Engineer: The site on this bacterial N-acetyltransferase mixes nonpolar side chains on strands with loops rich in charge. How does a 66-residue minibinder cover such a surface without burying polar groups unpaired?

The target sequence is: MITNNKFFIHESSYLDENVEIGEGTKIWHFSHIQSGSIIGENCSIGQNVNISNNVKIGDHVKIQNNVSVYEGVELADYVFCGPSMVFTNIKVPRSEFPQKGSANYVKTIVKKSASIGANASILCGITIGEYAMIGSGTVVTKDVPDYALVIGNPGKVVGLVDKKGNKVQ

The starting binder is: NDNYELVNTWVYDKDDDDDEYQEIRKFKDKDGALLFIRYIEYDDGDIDEYDIYYDSDGDFVKQEKQ

Predicted structure:
Amino acid sequence: MITNNKFFIHESSYLDENVEIGEGTKIWHFSHIQSGSIIGENCSIGQNVNISNNVKIGDHVKIQNNVSVYEGVELADYVFCGPSMVFTNIKVPRSEFPQKGSANYVKTIVKKSASIGANASILCGITIGEYAMIGSGTVVTKDVPDYALVIGNPGKVVGLVDKKGNKVQ
Amino acid sequence: NDNYELVNTWVYDKDDDDDEYQEIRKFKDKDGALLFIRYIEYDDGDIDEYDIYYDSDGDFVKQEKQ
Repeated sequence: MITNNKFFIHESSYLDENVEIGEGTKIWHFSHIQSGSIIGENCSIGQNVNISNNVKIGDHVKIQNNVSVYEGVELADYVFCGPSMVFTNIKVPRSEFPQKGSANYVKTIVKKSASIGANASILCGITIGEYAMIGSGTVVTKDVPDYALVIGNPGKVVGLVDKKGNKVQ
Repeated sequence: NDNYELVNTWVYDKDDDDDEYQEIRKFKDKDGALLFIRYIEYDDGDIDEYDIYYDSDGDFVKQEKQ
């Protein structure tokens, strides 16, 4: 177990050079934070989490177990990423025709206080609005409105939520 | 109304061949605070429209059907 005065990181986790991690953040077992990434204050990074190069994560973000946050993804403050949810960063991947390098990574923005349910999949190139709620197992294929509840495959807006996530429409 | 401003619109088609779609519009007051969200469903010529109001803390206040 590795601890310093600023943040906690378990000894089984790896921190690359040129990573910034804010005060109070905890990084649990078997995780990897790659070079150039910035993680804010008071975040909780679960087990088996991969944060790729040059990823920007705000304050008070919770990333549950078995999540990869690929380059091109940006998480604002108070975002919740449920266990085993999936981000992507290439729209049309083909093993025969690799698209290597940061210039090919398609941006995904998760705005303040949005929550992404367990095992949800987020196609790249979209914005998930503030306070949006993505149901477990949902496949999100389009921009998600602020305060929207999105469920299904493909994901559809089925209602609106309040700031606490309670359905109000 | 002069007291609020439309700041965002989202449109969702339910499928490519369907006349069913949704429109969500976000409105803020003149000070930039969220005032209400207009939720509109179009279903085979029928229109259901709701305004969902939030207070300054982001808590639900009321829903008004048009």

Analyst: We can compare each design with its parent, the best design up to that point. Every structure here is predicted, and every binding outcome is computed from those structures rather than measured.

Engineer: The first design changes the binder's Asp13 to Leu and Phe60 to Tyr in loops, and Lys26 to Asp on strand 2. What happens?

Analyst: Predicted affinity is lower, so the starting binder remains the parent. Neither binder is placed reliably on the target, so contacts cannot tell us whether the charge reversal or either loop replacement is responsible.

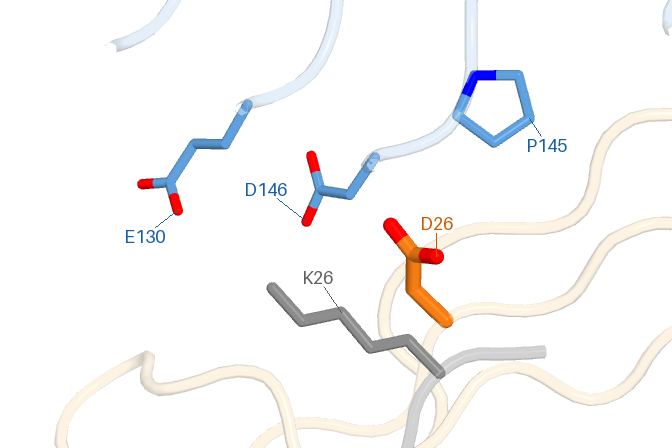
Binder Lys26 to Asp is shown with target Glu130, Pro145 and Asp146, with the old side chain gray, the new one orange and target residues blue. Each close-up shows one of several predicted models, with close polar atoms joined by dashes; only those that persist from model to model count as bonds in the text.

Engineer: What about Ile52 to Val on strand 4, with Gln63 to Ala on strand 5?

Analyst: The pair is predicted to strengthen binding and is carried forward. The binder now has a defined position: its Val52 rests against target Leu160 and Gln169, while its Ala63 grazes Val168 and Gln169. Shorter side chains may let the surfaces settle together, though neither replacement can take the credit alone.

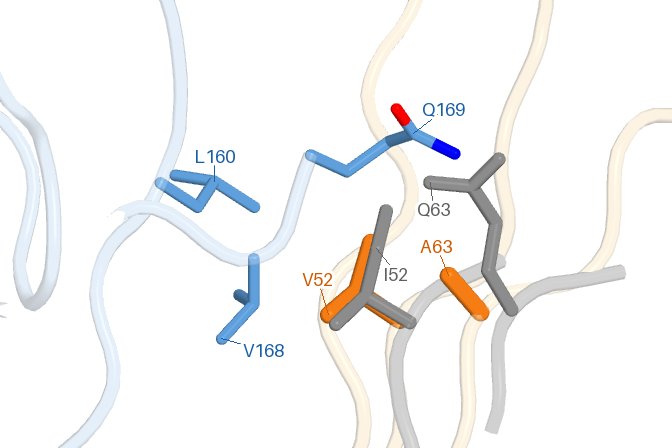
Binder Ile52 to Val and Gln63 to Ala are shown with target Leu160, Val168 and Gln169.

Engineer: Suppose loop residue Lys14 goes to Arg, and Val52 to Gly.

Analyst: Predicted affinity decreases sharply, and the parent stays. Binder Lys14 only brushes target Lys142 and Lys156 in the parent, and the new design has no dependable placement. Glycine removes the side chain that meets target Leu160 and tends to destabilize strands, which makes it the likelier cause.

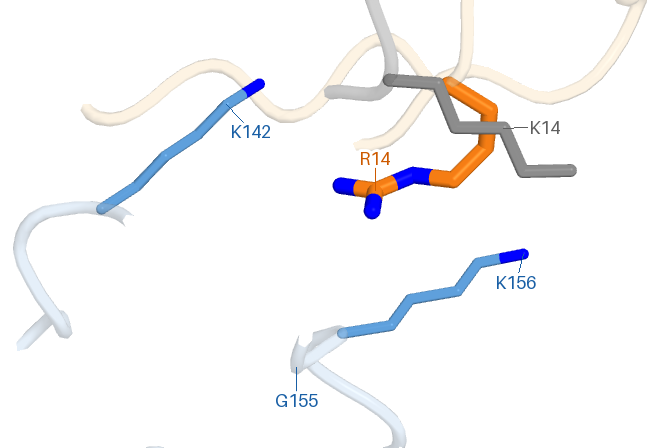
Binder Lys14 to Arg is shown with target Lys142, Gly155 and Lys156.

Engineer: How do Gln22 to Val on strand 2 and Tyr50 to His on strand 4 fare?

Analyst: Predicted affinity is essentially unchanged, so neither is kept. Binder Gln22 hydrogen-bonds to the backbone of target Val157, which valine only skims. His50 keeps tyrosine's contact with target Gln169 and adds a hydrogen bond, while binder Tyr39 gains contact with Gly159, Leu160 and Gln169. The gains may offset the loss.

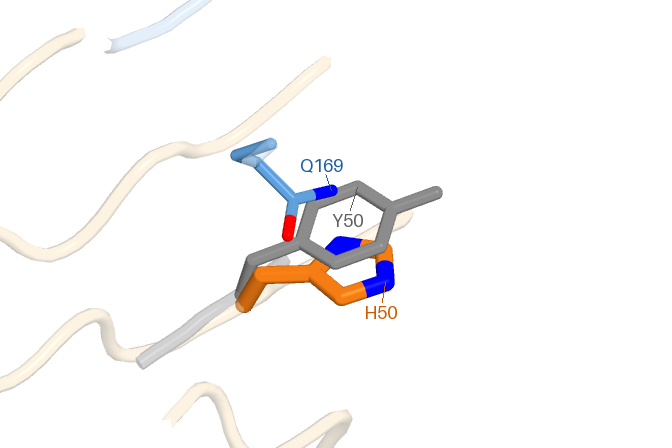
Binder Tyr50 to His is shown with target Gln169.

Engineer: And Tyr50 to Leu together with Val52 to Met?

Analyst: That combination is computed to be unfavorable and is dropped. In the parent both positions touch target Gln169, and Val52 also meets Leu160; afterward, the binder's position is uncertain. A long, flexible methionine may fit less well than valine, but the lost aromatic ring could also matter.

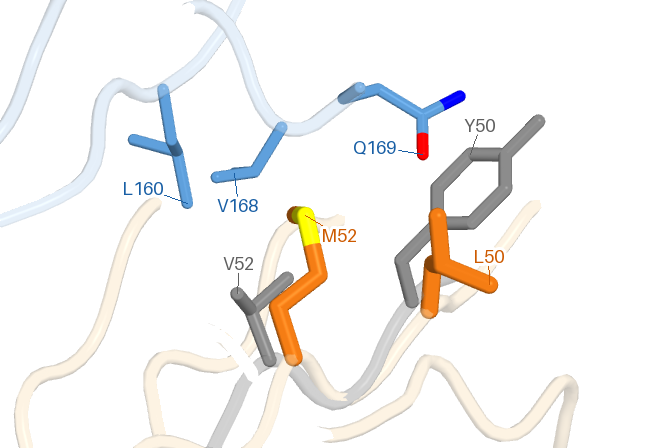
Binder Val52 to Met and Tyr50 to Leu are shown with target Leu160, Val168 and Gln169.

Engineer: Take Glu20 to Tyr on strand 2, with Phe36 to Leu and Arg38 to Trp on strand 3.

Analyst: Predicted affinity increases greatly, and this becomes the parent. None of the old side chains engages the target consistently, nor does Tyr20. Binder Leu36, however, lies against target Tyr147 and Leu160, and Trp38 spreads across Val157, Val158, Gly159, Leu160 and Gln169. Covering this largely nonpolar stretch plausibly helps, though the individual contributions are unresolved.

Elsewhere, binder Leu34 reaches target Tyr147, Asp17 meets Pro154, and Asp18 forms a salt bridge with Lys142. Binder Ile37 leaves Tyr147 and Leu160, and Gln22 loses its packing against Val157.

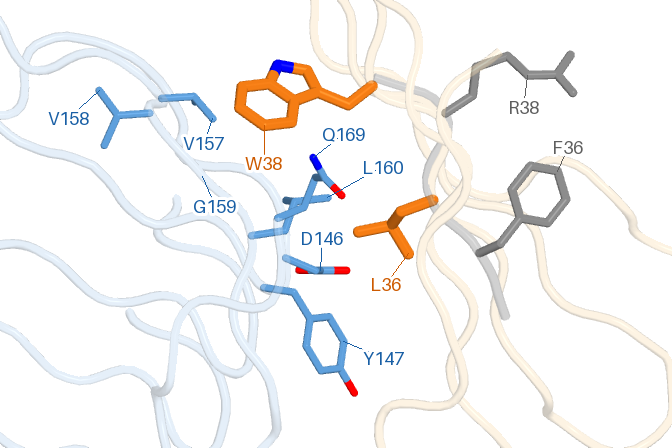
Binder Arg38 to Trp and Phe36 to Leu are shown with target Tyr147, Val157 through Leu160 and Gln169, with the old binder overlaid on the new pose.

Engineer: What follows from Val52 to Arg, plus Gly58 to Val in a loop?

Analyst: They are predicted to weaken binding greatly, and both are discarded. The parent's Gly58 lightly touches target Tyr147 and Lys163, but this design cannot be positioned with confidence. Arginine would bring a long, charged side chain to Val52's place beside target Leu160, and valine may strain a loop suited to glycine.

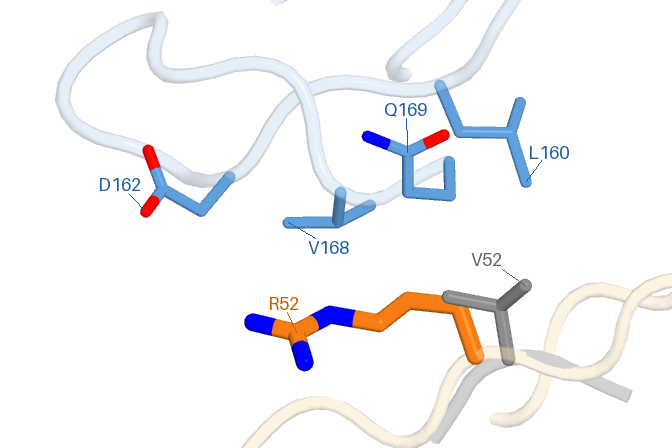
Binder Val52 to Arg is shown with target Leu160, Asp162, Val168 and Gln169.

Engineer: How about Tyr12 to Leu on strand 1 and Tyr21 to His on strand 2?

Analyst: Predicted affinity is higher, and both join the parent. Binder Leu12 keeps tyrosine's contacts with target Lys142 and Pro145 but gives up Val157 and a hydrogen bond to the Asp143 backbone. Position 21 has no persistent contact either way.

Binder Asp15 gains contact with target Pro154 and a salt bridge to Lys156, while Asp17 leaves Pro154, Asp18 loses its bridge to Lys142, and Ile24 leaves Val157. The acidic loop may sit better, but these exchanges do not clearly explain the gain.

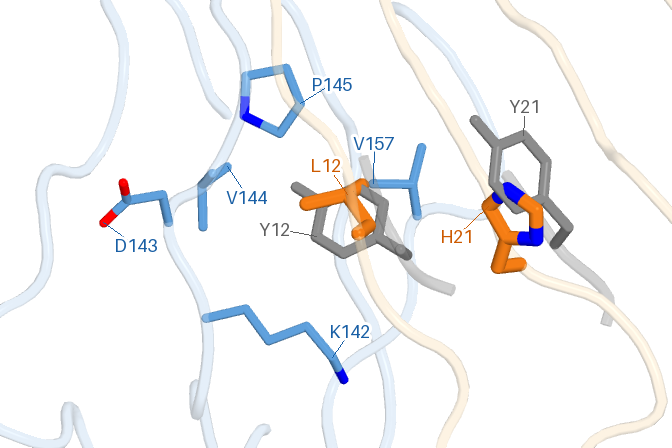
Binder Tyr12 to Leu and Tyr21 to His are shown with target Lys142 through Pro145 and Val157.

Engineer: Consider Gln22 to Met, Tyr54 to Phe on strand 4, and Phe60 to Tyr.

Analyst: Predicted affinity decreases, so the parent stands. Binder Met22 touches target Val157 without glutamine's hydrogen bond to its backbone. Phe54 keeps target Tyr147 and adds Asp162, but loses tyrosine's bond to the Val161 backbone. Either ring at position 60 meets target Val168. The missing hydrogen bonds are a plausible cost, alongside contacts lost by binder Asp15, Leu36 and Ala63.

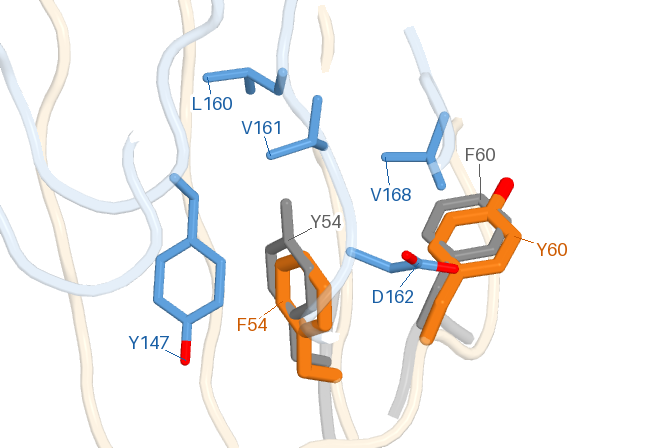
Binder Tyr54 to Phe and Phe60 to Tyr are shown with target Tyr147, Val161, Asp162 and Val168.

Engineer: What do Gln22 to Ile and Tyr50 to Ser do?

Analyst: They are computed to be strongly unfavorable and are not retained. Binder Ile22 loses the backbone hydrogen bond and scarcely reaches target Val157. Ser50 still touches target Gln169, though serine offers much less surface than tyrosine. Binder Asp13 gains a backbone hydrogen bond with target Lys142, but Asp15 leaves Pro154 and Ala63 leaves Gln169. Unlike the earlier valine and histidine pair, this one may lack enough compensation for losing Gln22.

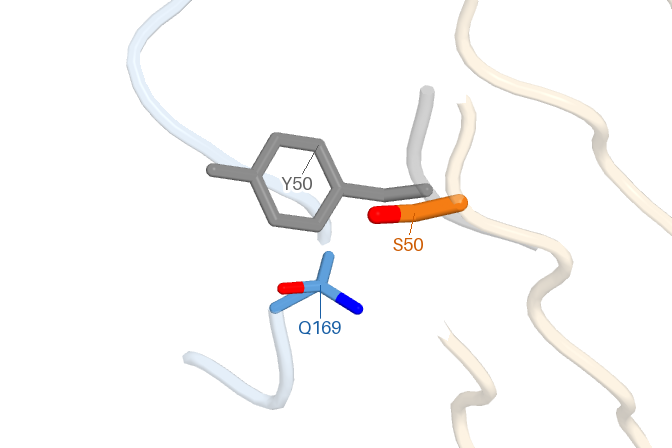
Binder Tyr50 to Ser is shown with target Gln169.

Engineer: And Leu36 to Tyr, with Asp59 to Tyr in a loop?

Analyst: Predicted affinity stays about level, and the parent is kept. Binder Tyr36 retains target Tyr147 and trades Leu160 for contact and a hydrogen bond with Asp146. Tyr59 leans against target Lys163 in place of a salt bridge. Binder Gly58 gains a backbone hydrogen bond with Tyr147, while Leu34 leaves that residue and Lys26 loses its Glu130 bridge and its packing against Asp146. The trades appear to balance.

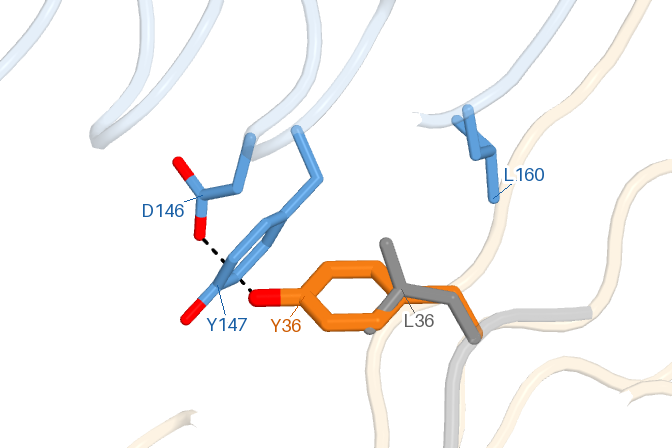
Binder Leu36 to Tyr is shown with target Asp146, Tyr147 and Leu160.

Engineer: What if we pair Val52 to Ile with Tyr54 to Gln?

Analyst: This is predicted to weaken binding and is set aside. Binder Ile52 keeps valine's contacts and adds target Val168, but Gln54 holds neither Tyr147 nor the Val161 backbone. Binder Asp57 and Asp59 lose their bonds to target Lys163, and Leu36 leaves Leu160. New contacts from binder Asp51 and Phe60 apparently fall short. Losing tyrosine seems the likelier cause, although it is not isolated.

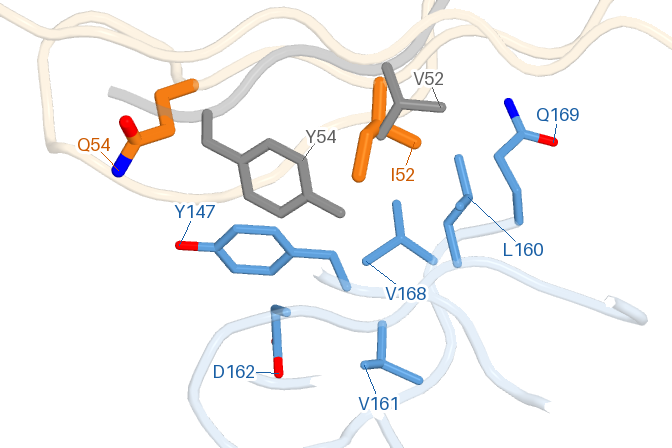
Binder Val52 to Ile and Tyr54 to Gln are shown with target Tyr147, Leu160, Val161, Val168 and Gln169.

Engineer: How does Trp38 to Arg behave alongside Val52 to Thr?

Analyst: The pair is computed to be roughly neutral, leaving the parent in place. Binder Arg38 still touches target Val157 and Val158, loses Gly159 and Leu160, and hydrogen-bonds to the Val157 backbone and Gln169. Thr52, shaped much like valine, keeps Leu160 and also hydrogen-bonds to Gln169, which binder Ala63 no longer touches. Polar bonds seem able to substitute for some nonpolar coverage.

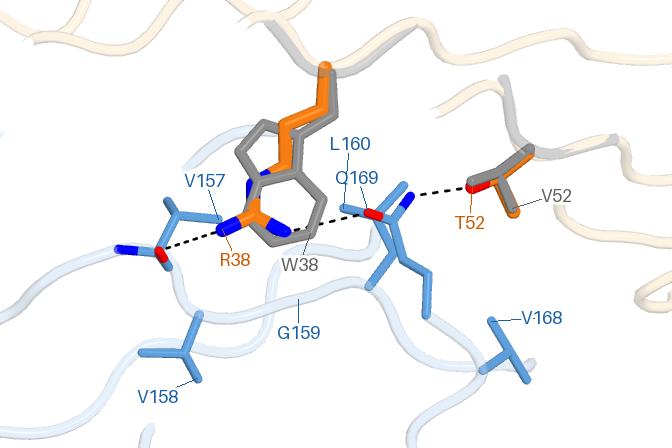
Binder Trp38 to Arg and Val52 to Thr are shown with target Val157 through Leu160, Val168 and Gln169.

Engineer: What about Leu12 to Trp with Trp38 to Ile?

Analyst: Predicted affinity is much lower, so neither carries forward. Binder Trp12 adds target Val144, Lys156, Val157 and a hydrogen bond to the Asp143 backbone, but Ile38 reaches only Leu160. Binder Gln22 loses its backbone bond and Asp15 leaves Pro154, though Asp13 gains a bond to Lys142. Isoleucine offers neither tryptophan's breadth nor arginine's hydrogen bonds, and the bulk at position 12 may also displace neighbors.

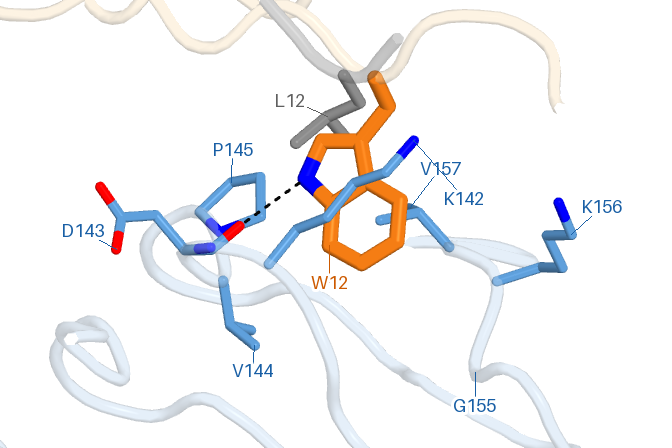
Binder Leu12 to Trp is shown with target Lys142 through Pro145, Lys156 and Val157.

Engineer: Suppose Trp38 to Arg comes with Phe60 to Tyr and Ala63 to Lys.

Analyst: That set is computed to be unfavorable, and the parent remains. Binder Arg38 again bonds to target Gln169 and the Val157 backbone, but its packing narrows to Val158. Tyr60 keeps target Val168, and Lys63 bonds to that residue's backbone while still touching Gln169. Binder Asp13 and Asp18 gain contacts as Asp15 leaves Pro154. Arginine may need Thr52 as a partner, or the other replacements may carry a cost; the contacts do not decide it.

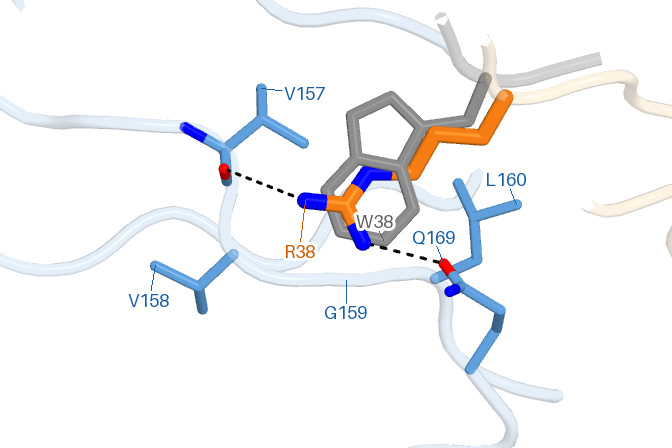
Binder Trp38 to Arg is shown with target Val157 through Leu160 and Gln169.

Engineer: What comes of Trp10 to His on strand 1, Gln22 to Met and Lys26 to Ala?

Analyst: Predicted affinity decreases steeply, and the design is dropped. In the parent, Trp10 lies against target Pro145 and Asp146, Gln22 bonds to the Val157 backbone, and Lys26 forms salt bridges with Glu130 and Asp146. No reliable arrangement emerges afterward, perhaps because a broad ring, a hydrogen bond and a complementary charge disappear together.

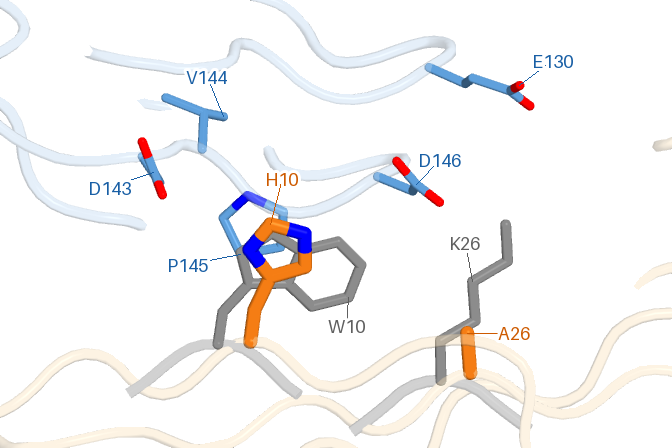
Binder Trp10 to His and Lys26 to Ala are shown with target Glu130 and Asp143 through Asp146.

Engineer: And Trp10 to Ala with Gln22 to Leu?

Analyst: These are predicted to weaken binding severely and are not kept. Placement is again uncertain, even with binder Lys26 present. Alanine cannot match tryptophan's coverage of target Pro145 and Asp146, and leucine's side chain cannot hydrogen-bond to Val157. This suggests that Trp10 matters, but both designs replacing it also replace Gln22.

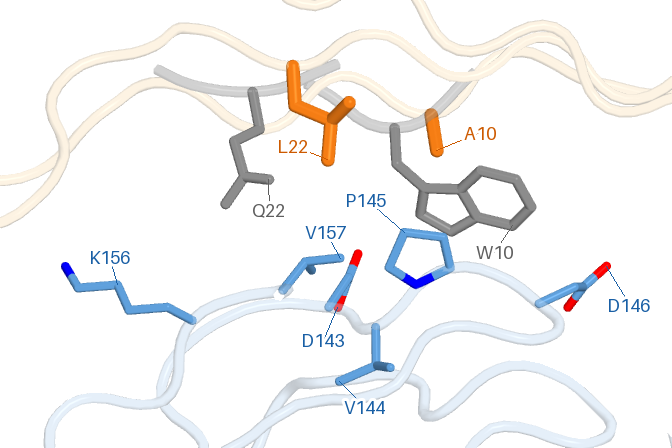
Binder Trp10 to Ala and Gln22 to Leu are shown with target Pro145, Asp146, Lys156 and Val157.

Engineer: Which design is best overall?

Analyst: The one combining Ile52 to Val, Gln63 to Ala, Glu20 to Tyr, Phe36 to Leu, Arg38 to Trp, Tyr12 to Leu and Tyr21 to His. Its predicted affinity is far higher than the starting binder's, and its interface is modelled with confidence.

Its sequence is: NDNYELVNTWVLDKDDDDDYHQEIRKFKDKDGALLLIWYIEYDDGDIDEYDVYYDSDGDFVKAEKQ

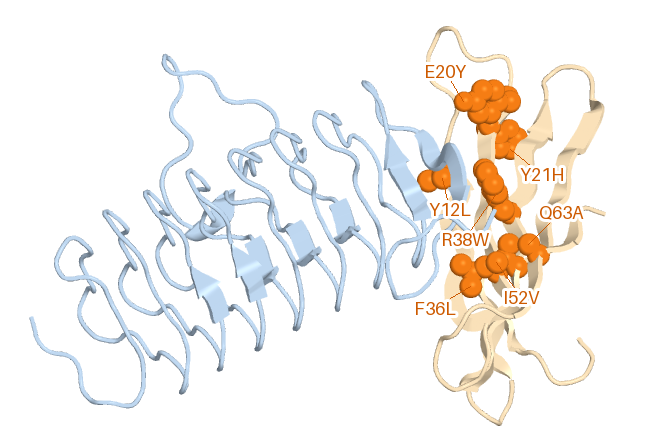
The whole final complex is shown with the target pale blue, the binder pale orange and side chains that differ from the start as orange spheres.

Engineer: So what does this target want from a binder?

Analyst: The predictions favor nonpolar coverage supported by hydrogen bonds and matching charges. Binder Leu34, Leu36, Trp38 and Val52 cover target Tyr147 and the strand from Val157 to Leu160. Binder Trp10, Leu12 and Ile24 gather around target Pro145, while Tyr50, Phe60 and Ala63 meet the target's Val168 and Gln169. Binder Gln22 and Tyr54 supply hydrogen bonds to the target backbone. Binder Lys26 pairs with target Glu130 and Asp146, and the binder's Asp15, Asp18 and Asp59 pair with target lysines.

Position 52 appears to suit a compact, branched side chain, and position 38 a broad ring, although Arg38 with Thr52 does about as well. The predictions argue against glycine or long side chains at 52, isoleucine at 38, shrinking Trp10, and removing the hydrogen bonds at 22 or 54 without compensation. Each caution is an inference from replacements made in combination.